Minibinder variants against a bacterial thioesterase

The target is a bacterial thioesterase: MSETPTFAMWHKLAGKPGGKQLFSAAMCLRVPYFRTVLPSVRELRPGHCEVTAPKWWGVYNHIRTFHAIAACNLAEIAMGMLAEATVPTTHRWLPKGMTVRYVAKAETGLRAVAALPELPEFGEDGFDLDVPVTISDTNGRPVVTGTITIWVTPKKR

The starting minibinder: DVTDDDIESITVRRDGDRFTYEMVFRGYEPFEFDFERLSDGSLDLTVYYGGREVRRMRLYGIDFYVSLPVFALMARIAVEVLRAQ

Folding the sequences together gives this model.
């Protein structure tokens, strides 16, 4: 299974001093919605992604309704990075749905974890992949729980 | 009055050229935002509150539907509708 360019870049950078920060900055330049929450990718491997976002003006400042939207964006970032590390280049994926519940108030920066209970098999049939995501505050208290569903299909030849 | 602390859940569903968002505020009827991408590339947005159509508009220049400008628009519409109650 060939790796995506995004996951290959992670392999090049993540083990080096400052490499995770450089990877995260590069993603912010490439993907416009990353800039809205200033994500830092902390862990990335098949079936798993951890991303943090700081408490700052764009997340908590003068736009109260923006706060809930930023949490949704962080969850999608964690799912998208997981998908880039998990879905091989023989396949493609598209967002199909998301359900998130706001279970507590966030007073700190945020930590999102997307994790599959087991890796899927990538065959000739399309399938739905449910990606559980949990967002916690810096004290480990859950603030958002949810599931993002992607539709995974083989690429046509 | 109502704030983003009152949001209980958000659900998004995608079906081809249609995208549906459900936004539920604690203690209020659900909002539904129904987006459809039209053949000219624009988005047709219909907003329901408690199943009743409350807003309809056409959006141009939106390349992706899951974005902060789209979420900000939905939140603004929701607050406006709830304030008119």
């Amino acid at each position: 299974m060939s790796e995506t360019p995004t996951f290959a870049m992670w392999h090049k950078l993540a083990g080096k001093p400052g490499g995770k920060q450089l990877f995260s900055a590069a993603m912010c330049l490439r993907v416009p919605y990353f800039r809205t929450v200033l994500p830092s990718v902390r862990e990335l491997r098949p079936g798993h992604c951890e991303v943090t976002a700081p408490k700052w003006w764009g997340v908590y400042n003068h736009i109260r309704t923006f706060h809930a939207i930023a949490a949704c964006n962080l969850a999608e970032i964690a799912m998208g990075m997981l998908a880039e590390a998990t879905v091989p280049t023989t396949h493609r994926w598209l967002p199909k749905g998301m359900t998130v519940r706001y279970v507590a108030k966030a007073e700190t920066g945020l930590r999102a974890v997307a994790a599959l209970p087991e890796l899927p098999e990538f065959g000739e049939d399309g399938f739905d992949l449910d990606v559980p995501v949990t967002i916690s505050d810096t004290n480990g208290r859950p603030v958002v729980t949810g599931t993002i569903t992607i539709w995974v299909t083989p690429k046509k030849r | 009055d109502v704030t983003d602390d009152d949001i209980e859940s958000i659900t998004v569903r995608r079906d081809g050229d249609r995208f549906t968002y459900e936004m539920v505020f604690r203690g209020y009827e659900p909002f539904e935002f129904d987006f459809e991408r039209l053949s000219d590339g624009s988005l047709d947005l219909t907003v329901y509150y408690g199943g009743r159509e409350v807003r309809r508009m056409r959006l141009y220049g939106i390349d992706f539907y899951v974005s902060l400008p789209v979420f900000a628009l939905m939140a603004r519409i929701a607050v406006e509708v709830l304030r008119a109650q």

All structures and binding outcomes here are computed predictions, and none has been measured in an experiment.

1. The first mutant changes the binder's aspartate 4 to leucine and leucine 68 to phenylalanine. It is predicted to bind about as tightly as the starting design, so neither mutation is kept. Loop position 4 rests against target Thr65 with either side chain, and helix position 68 still meets target Thr36, Phe66 and Ile69. The added hydrophobic bulk finds no new partners.

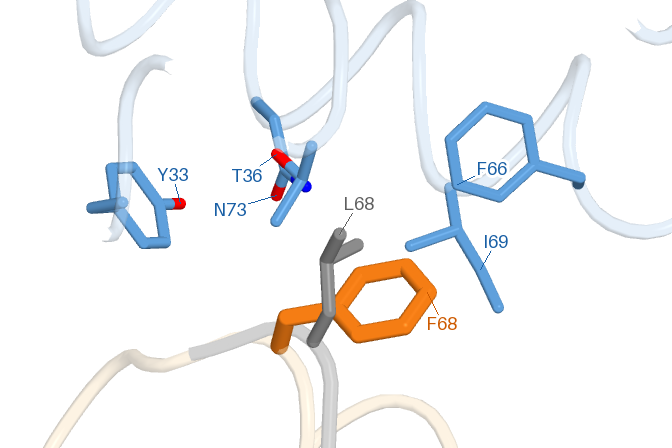
Leucine 68 to phenylalanine, with the old side chain in gray, the new one in orange, and target Tyr33, Thr36, Phe66, Ile69 and Asn73 in blue. In every panel, a dashed line is a polar contact in that particular model; the text goes by what most predictions agree on, which may be fewer bonds.

2. Changing phenylalanine 71 to leucine, in the binder's helix, gives tighter predicted binding, and this becomes the best design so far. Both side chains sit against target Ile69 and Cys72. Elsewhere, binder Tyr65 gains a contact with target Pro95, while binder Thr11 loses its hydrogen bond to target Thr99. The smaller, more flexible leucine may fit this helical surface better than a rigid ring.

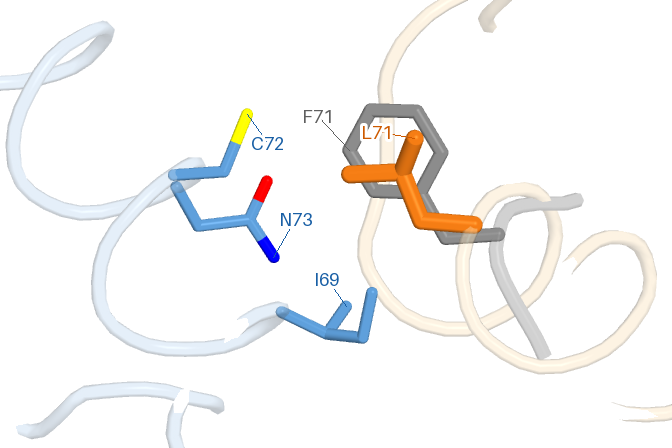
Phenylalanine 71 to leucine, beside target Ile69, Cys72 and Asn73.

3. Two mutations go into the binder's first strand, threonine 11 to serine and arginine 14 to tyrosine. The mutant is predicted to bind more tightly, and both are carried forward. Ser11 settles against target Thr99, which the threonine only grazes. Tyr14 keeps the arginine's backbone hydrogen bond to target Lys96 and extends the packing to Pro95 and Gly97. A flat ring plausibly suits the proline and the exposed glycine backbone, although this mutant cannot separate the two mutations.

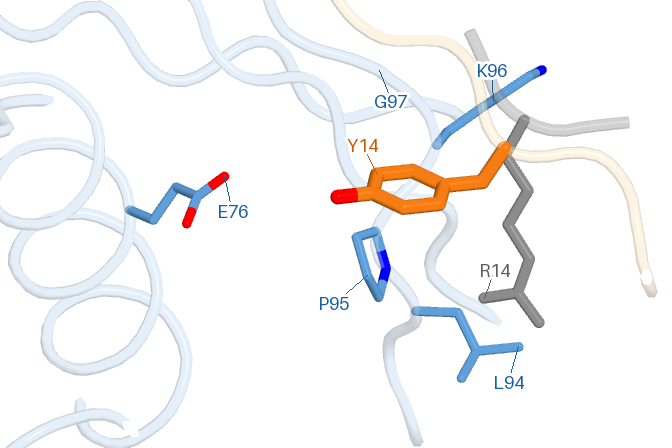
Arginine 14 to tyrosine, with target Glu76, Leu94, Pro95, Lys96 and Gly97.

4. This mutant combines isoleucine 10 to methionine, serine 67 to arginine and leucine 71 to isoleucine. It is predicted to bind more weakly than the best design so far and is dropped. Met10 keeps the backbone hydrogen bond to target Val100 but leans on Cys72 in place of Tyr102. Arg67 adds a salt bridge from a binder loop to target Glu76, and Ile71 has the same partners as the leucine. Losing the Tyr102 contact, or putting a beta-branched residue in the helix, may cost more than the salt bridge returns.

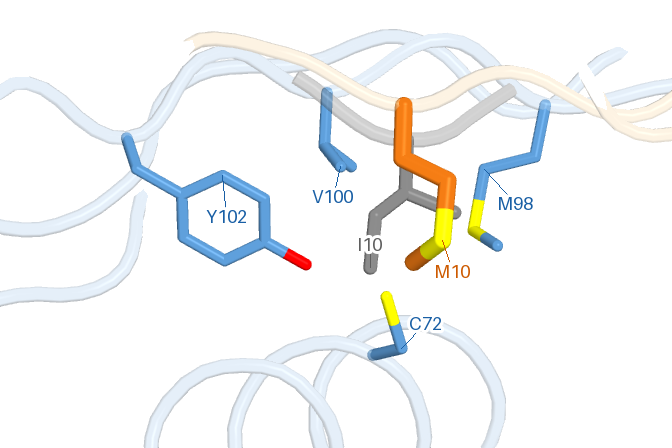
Isoleucine 10 to methionine, among target Cys72, Met98, Val100 and Tyr102.

5. With the single mutation alanine 75 to tyrosine, the binder is predicted to bind more tightly, making this the best design so far. From its place in the helix, alanine hardly reaches target Ile69, whereas tyrosine lies against both Ile69 and His67. Binder Asp4 also gains contacts with target His67 and Ala68, including a hydrogen bond to the Ala68 backbone. The ring probably fills space that a methyl group leaves open.

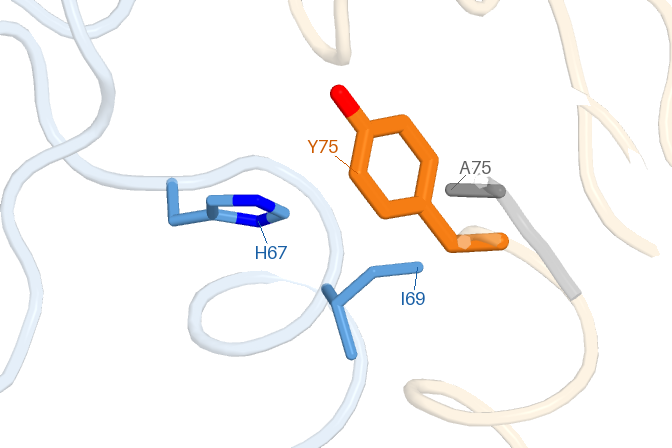
Alanine 75 to tyrosine, next to target His67 and Ile69.

6. Next come serine 11 to threonine and tyrosine 75 to histidine. Predicted binding is far weaker, and neither is kept. The binder shifts on the target, with His75 touching target Thr65 in place of His67 and Ile69. Binder Val66, Ser67 and Leu68 lose their respective contacts with target Tyr33, Glu76 and Asn73. A hydrogen bond from Thr11 to target Thr99 and a salt bridge from binder Glu8 to target Arg101 do not compensate. The smaller, more polar histidine may fail to hold the helix in place, though it is not tested alone.

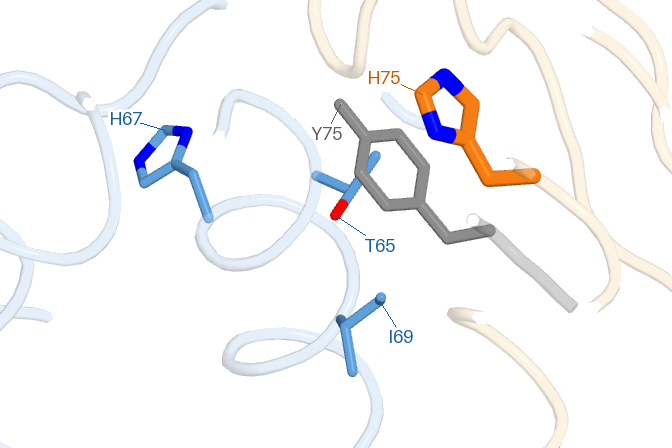
Tyrosine 75 to histidine, with target Thr65, His67 and Ile69.

7. Together, aspartate 5 to serine, serine 9 to methionine and phenylalanine 19 to alanine give a mutant predicted to bind more tightly. All three are carried forward. Ser5 keeps a hydrogen bond to target Asn61 but gives up the one to Thr65. Met9 spans target Thr99 and Arg101, where serine meets only Arg101. Position 19, in the second strand, has no lasting contact with the target either way. Binder Val66 moves from target Tyr33 to Glu76 and Met98, while binder Ser67 loses its hydrogen bond to Glu76 and binder Pro69 leaves Tyr33. These contacts do not single out a cause.

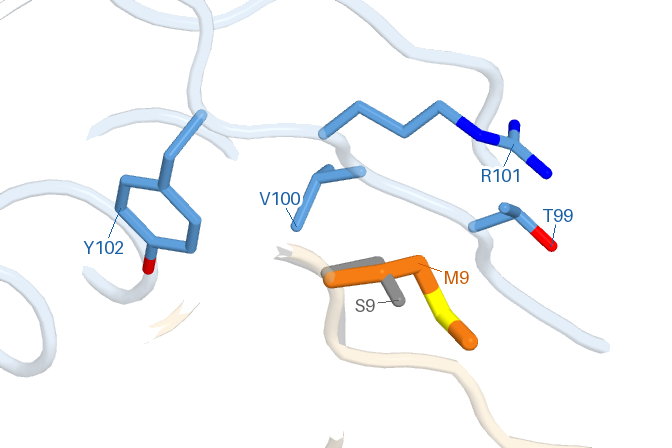
Serine 9 to methionine, alongside target Thr99, Val100, Arg101 and Tyr102.

8. This mutant carries serine 5 to threonine, isoleucine 10 to arginine and tyrosine 14 to tryptophan. It is predicted to bind much more weakly and is discarded. The binder cannot be placed reliably on the target, so its new contacts are unknown. In the best design so far, Ser5 bonds to target Asn61, Ile10 nestles against target Cys72 and Tyr102, and Tyr14 covers target Pro95 through Gly97. A charge in the largely nonpolar site of Ile10 is a likely problem, but the other mutations may contribute.

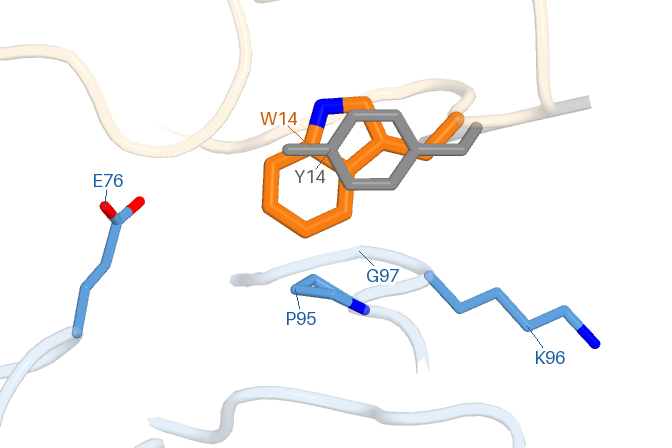
Tyrosine 14 to tryptophan, with target Glu76, Pro95, Lys96 and Gly97.

9. Mutating glutamate 8 to isoleucine leaves predicted binding about the same, so the glutamate stays. Either residue pairs with target Tyr102 through a backbone hydrogen bond, which needs no particular side chain. Binder Arg26 loses its own hydrogen bond to the Tyr102 backbone, apparently at little cost.

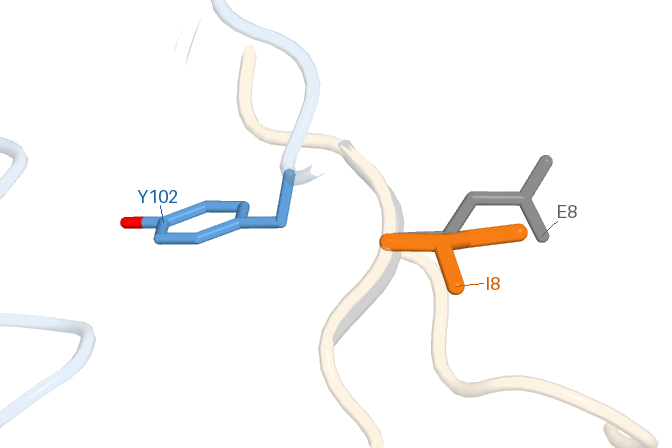
Glutamate 8 to isoleucine, beside target Tyr102.

10. At the same position, glutamate 8 to tyrosine makes no appreciable difference to predicted binding and is not kept. The backbone bond to target Tyr102 persists, and binder Pro69 picks up a contact with target Tyr33. Acidic, aliphatic and aromatic residues all fare alike, suggesting that position 8 works mainly through its backbone.

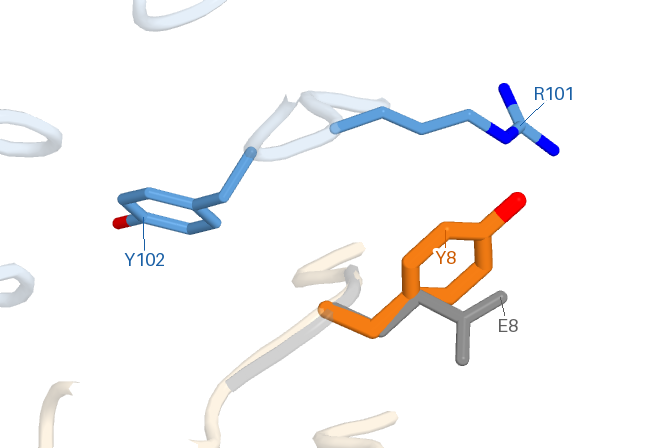
Glutamate 8 to tyrosine, near target Arg101 and Tyr102.

11. Here isoleucine 7 to leucine is paired with arginine 26 to alanine. The mutant is predicted to bind about as tightly as the best design so far, which stays in place. Leu7 keeps the loop's contact with target Tyr102 and adds Ala68, while Ala26 cannot make the arginine's hydrogen bond to the Tyr102 backbone. Binder Pro69 again reaches target Tyr33. Either that bond matters little or the added packing offsets its loss.

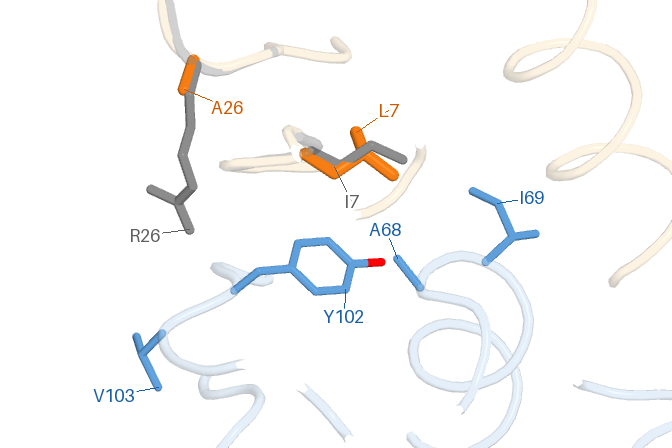
Isoleucine 7 to leucine and arginine 26 to alanine, with target Ala68, Ile69, Tyr102 and Val103.

12. Changing tyrosine 14 to phenylalanine has essentially no effect on predicted binding, and the tyrosine is retained. Phe14 covers the same target residues, Pro95, Lys96 and Gly97, and keeps the backbone hydrogen bond to Lys96. This suggests that the ring does the packing and the hydroxyl is dispensable.

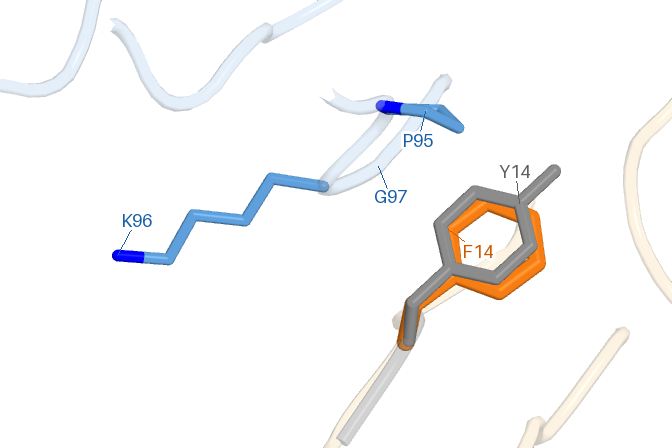
Tyrosine 14 to phenylalanine, with target Pro95, Lys96 and Gly97.

13. The neighboring mutation, arginine 13 to tyrosine, is predicted to leave binding roughly unchanged and is not adopted. Both residues only brush target Lys96 and Gly97. Side chains alternate between the faces of a strand, so a ring here probably cannot reach the surface that Tyr14 covers.

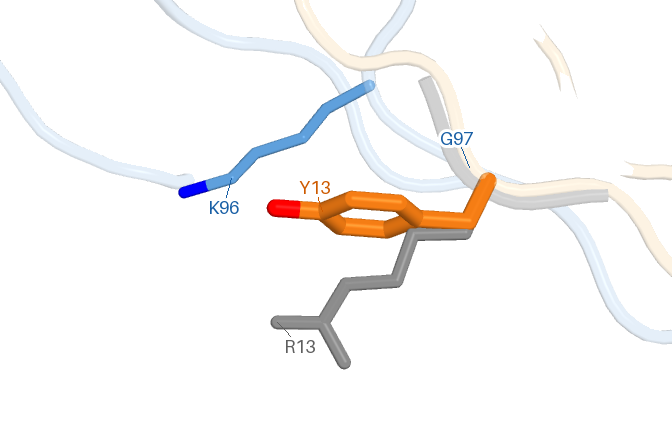
Arginine 13 to tyrosine, near target Lys96 and Gly97.

14. Reverting methionine 9 to serine gives about the same predicted binding, so the best design so far keeps Met9. Serine still touches target Arg101 but no longer reaches Thr99. The methionine's extra contact therefore seems unlikely to explain the gain in mutant 7 by itself.

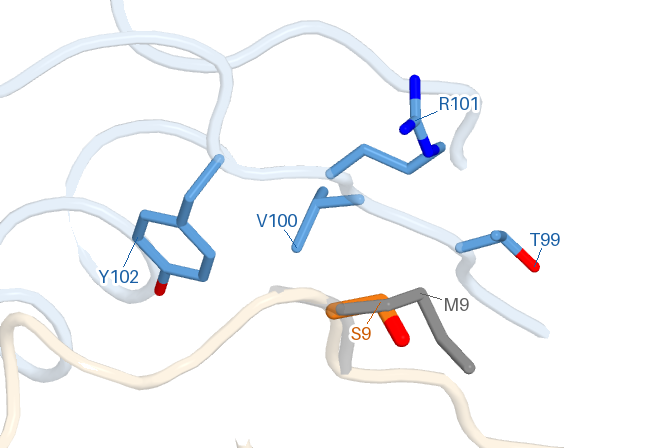
Methionine 9 to serine, alongside target Thr99, Val100, Arg101 and Tyr102.

15. This mutant combines serine 5 to aspartate, serine 11 to threonine and valine 66 to arginine. Predicted binding is level with the best design so far, and none of the three is kept. Asp5 hydrogen bonds to target Thr65 as well as Asn61 and touches Ile63, while Thr11 stays against target Thr99. Arg66 keeps the valine's contacts with target Glu76 and Met98 and adds a salt bridge to Glu76. Binder Ile10 trades target Cys72 for Met98. Unless opposing effects cancel, threonine is tolerated at position 11, which points toward position 14 for the gain in mutant 3 and position 75 for the loss in mutant 6.

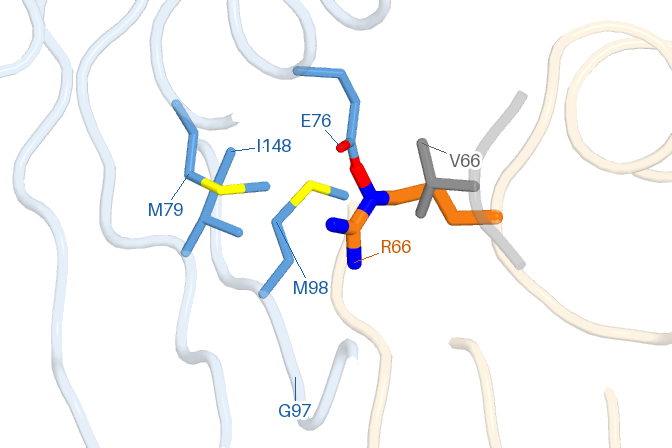
Valine 66 to arginine, among target Glu76, Met79, Gly97, Met98 and Ile148.

The best design overall is mutant 7, which is predicted to bind far more tightly than the start and has a confidently modelled interface. It differs from the start in carrying Ser5, Met9, Ser11, Tyr14, Ala19, Leu71 and Tyr75.

Its sequence: DVTDSDIEMISVRYDGDRATYEMVFRGYEPFEFDFERLSDGSLDLTVYYGGREVRRMRLYGIDFYVSLPVLALMYRIAVEVLRAQ

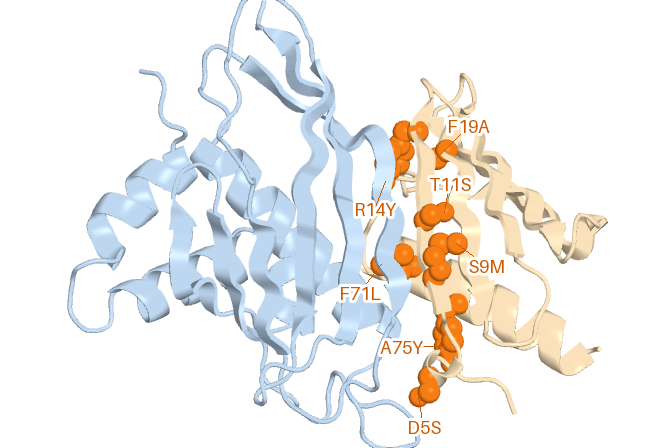
The final complex, with the target in pale blue, the binder in pale orange and the side chains that differ from the start as orange spheres.

Against this target, the predictions favor a binder strand whose positions 8, 10, 12 and 14 pair through their backbones with target Tyr102, Val100, Met98 and Lys96. Along it, they favor isoleucine at 10, against target Cys72 and Tyr102, and tyrosine or phenylalanine at 14, over target Pro95 through Gly97. Positions 8, 9 and 13 accept quite different side chains.

On the binder's helix, the predictions favor a hydrophobic cluster around target Ile69: leucine or phenylalanine at 68, leucine rather than phenylalanine at 71, and tyrosine at 75, long enough to reach target His67. Binder Asp4 and Ser5 add hydrogen bonds to target Asn61 nearby.

The changes to avoid are methionine or arginine at 10 and histidine at 75, although each appears only alongside other mutations. Added salt bridges to target Glu76 or Arg101 never come with tighter predicted binding in these mutants, so well-fitted packing on the strand and helix looks like the better priority.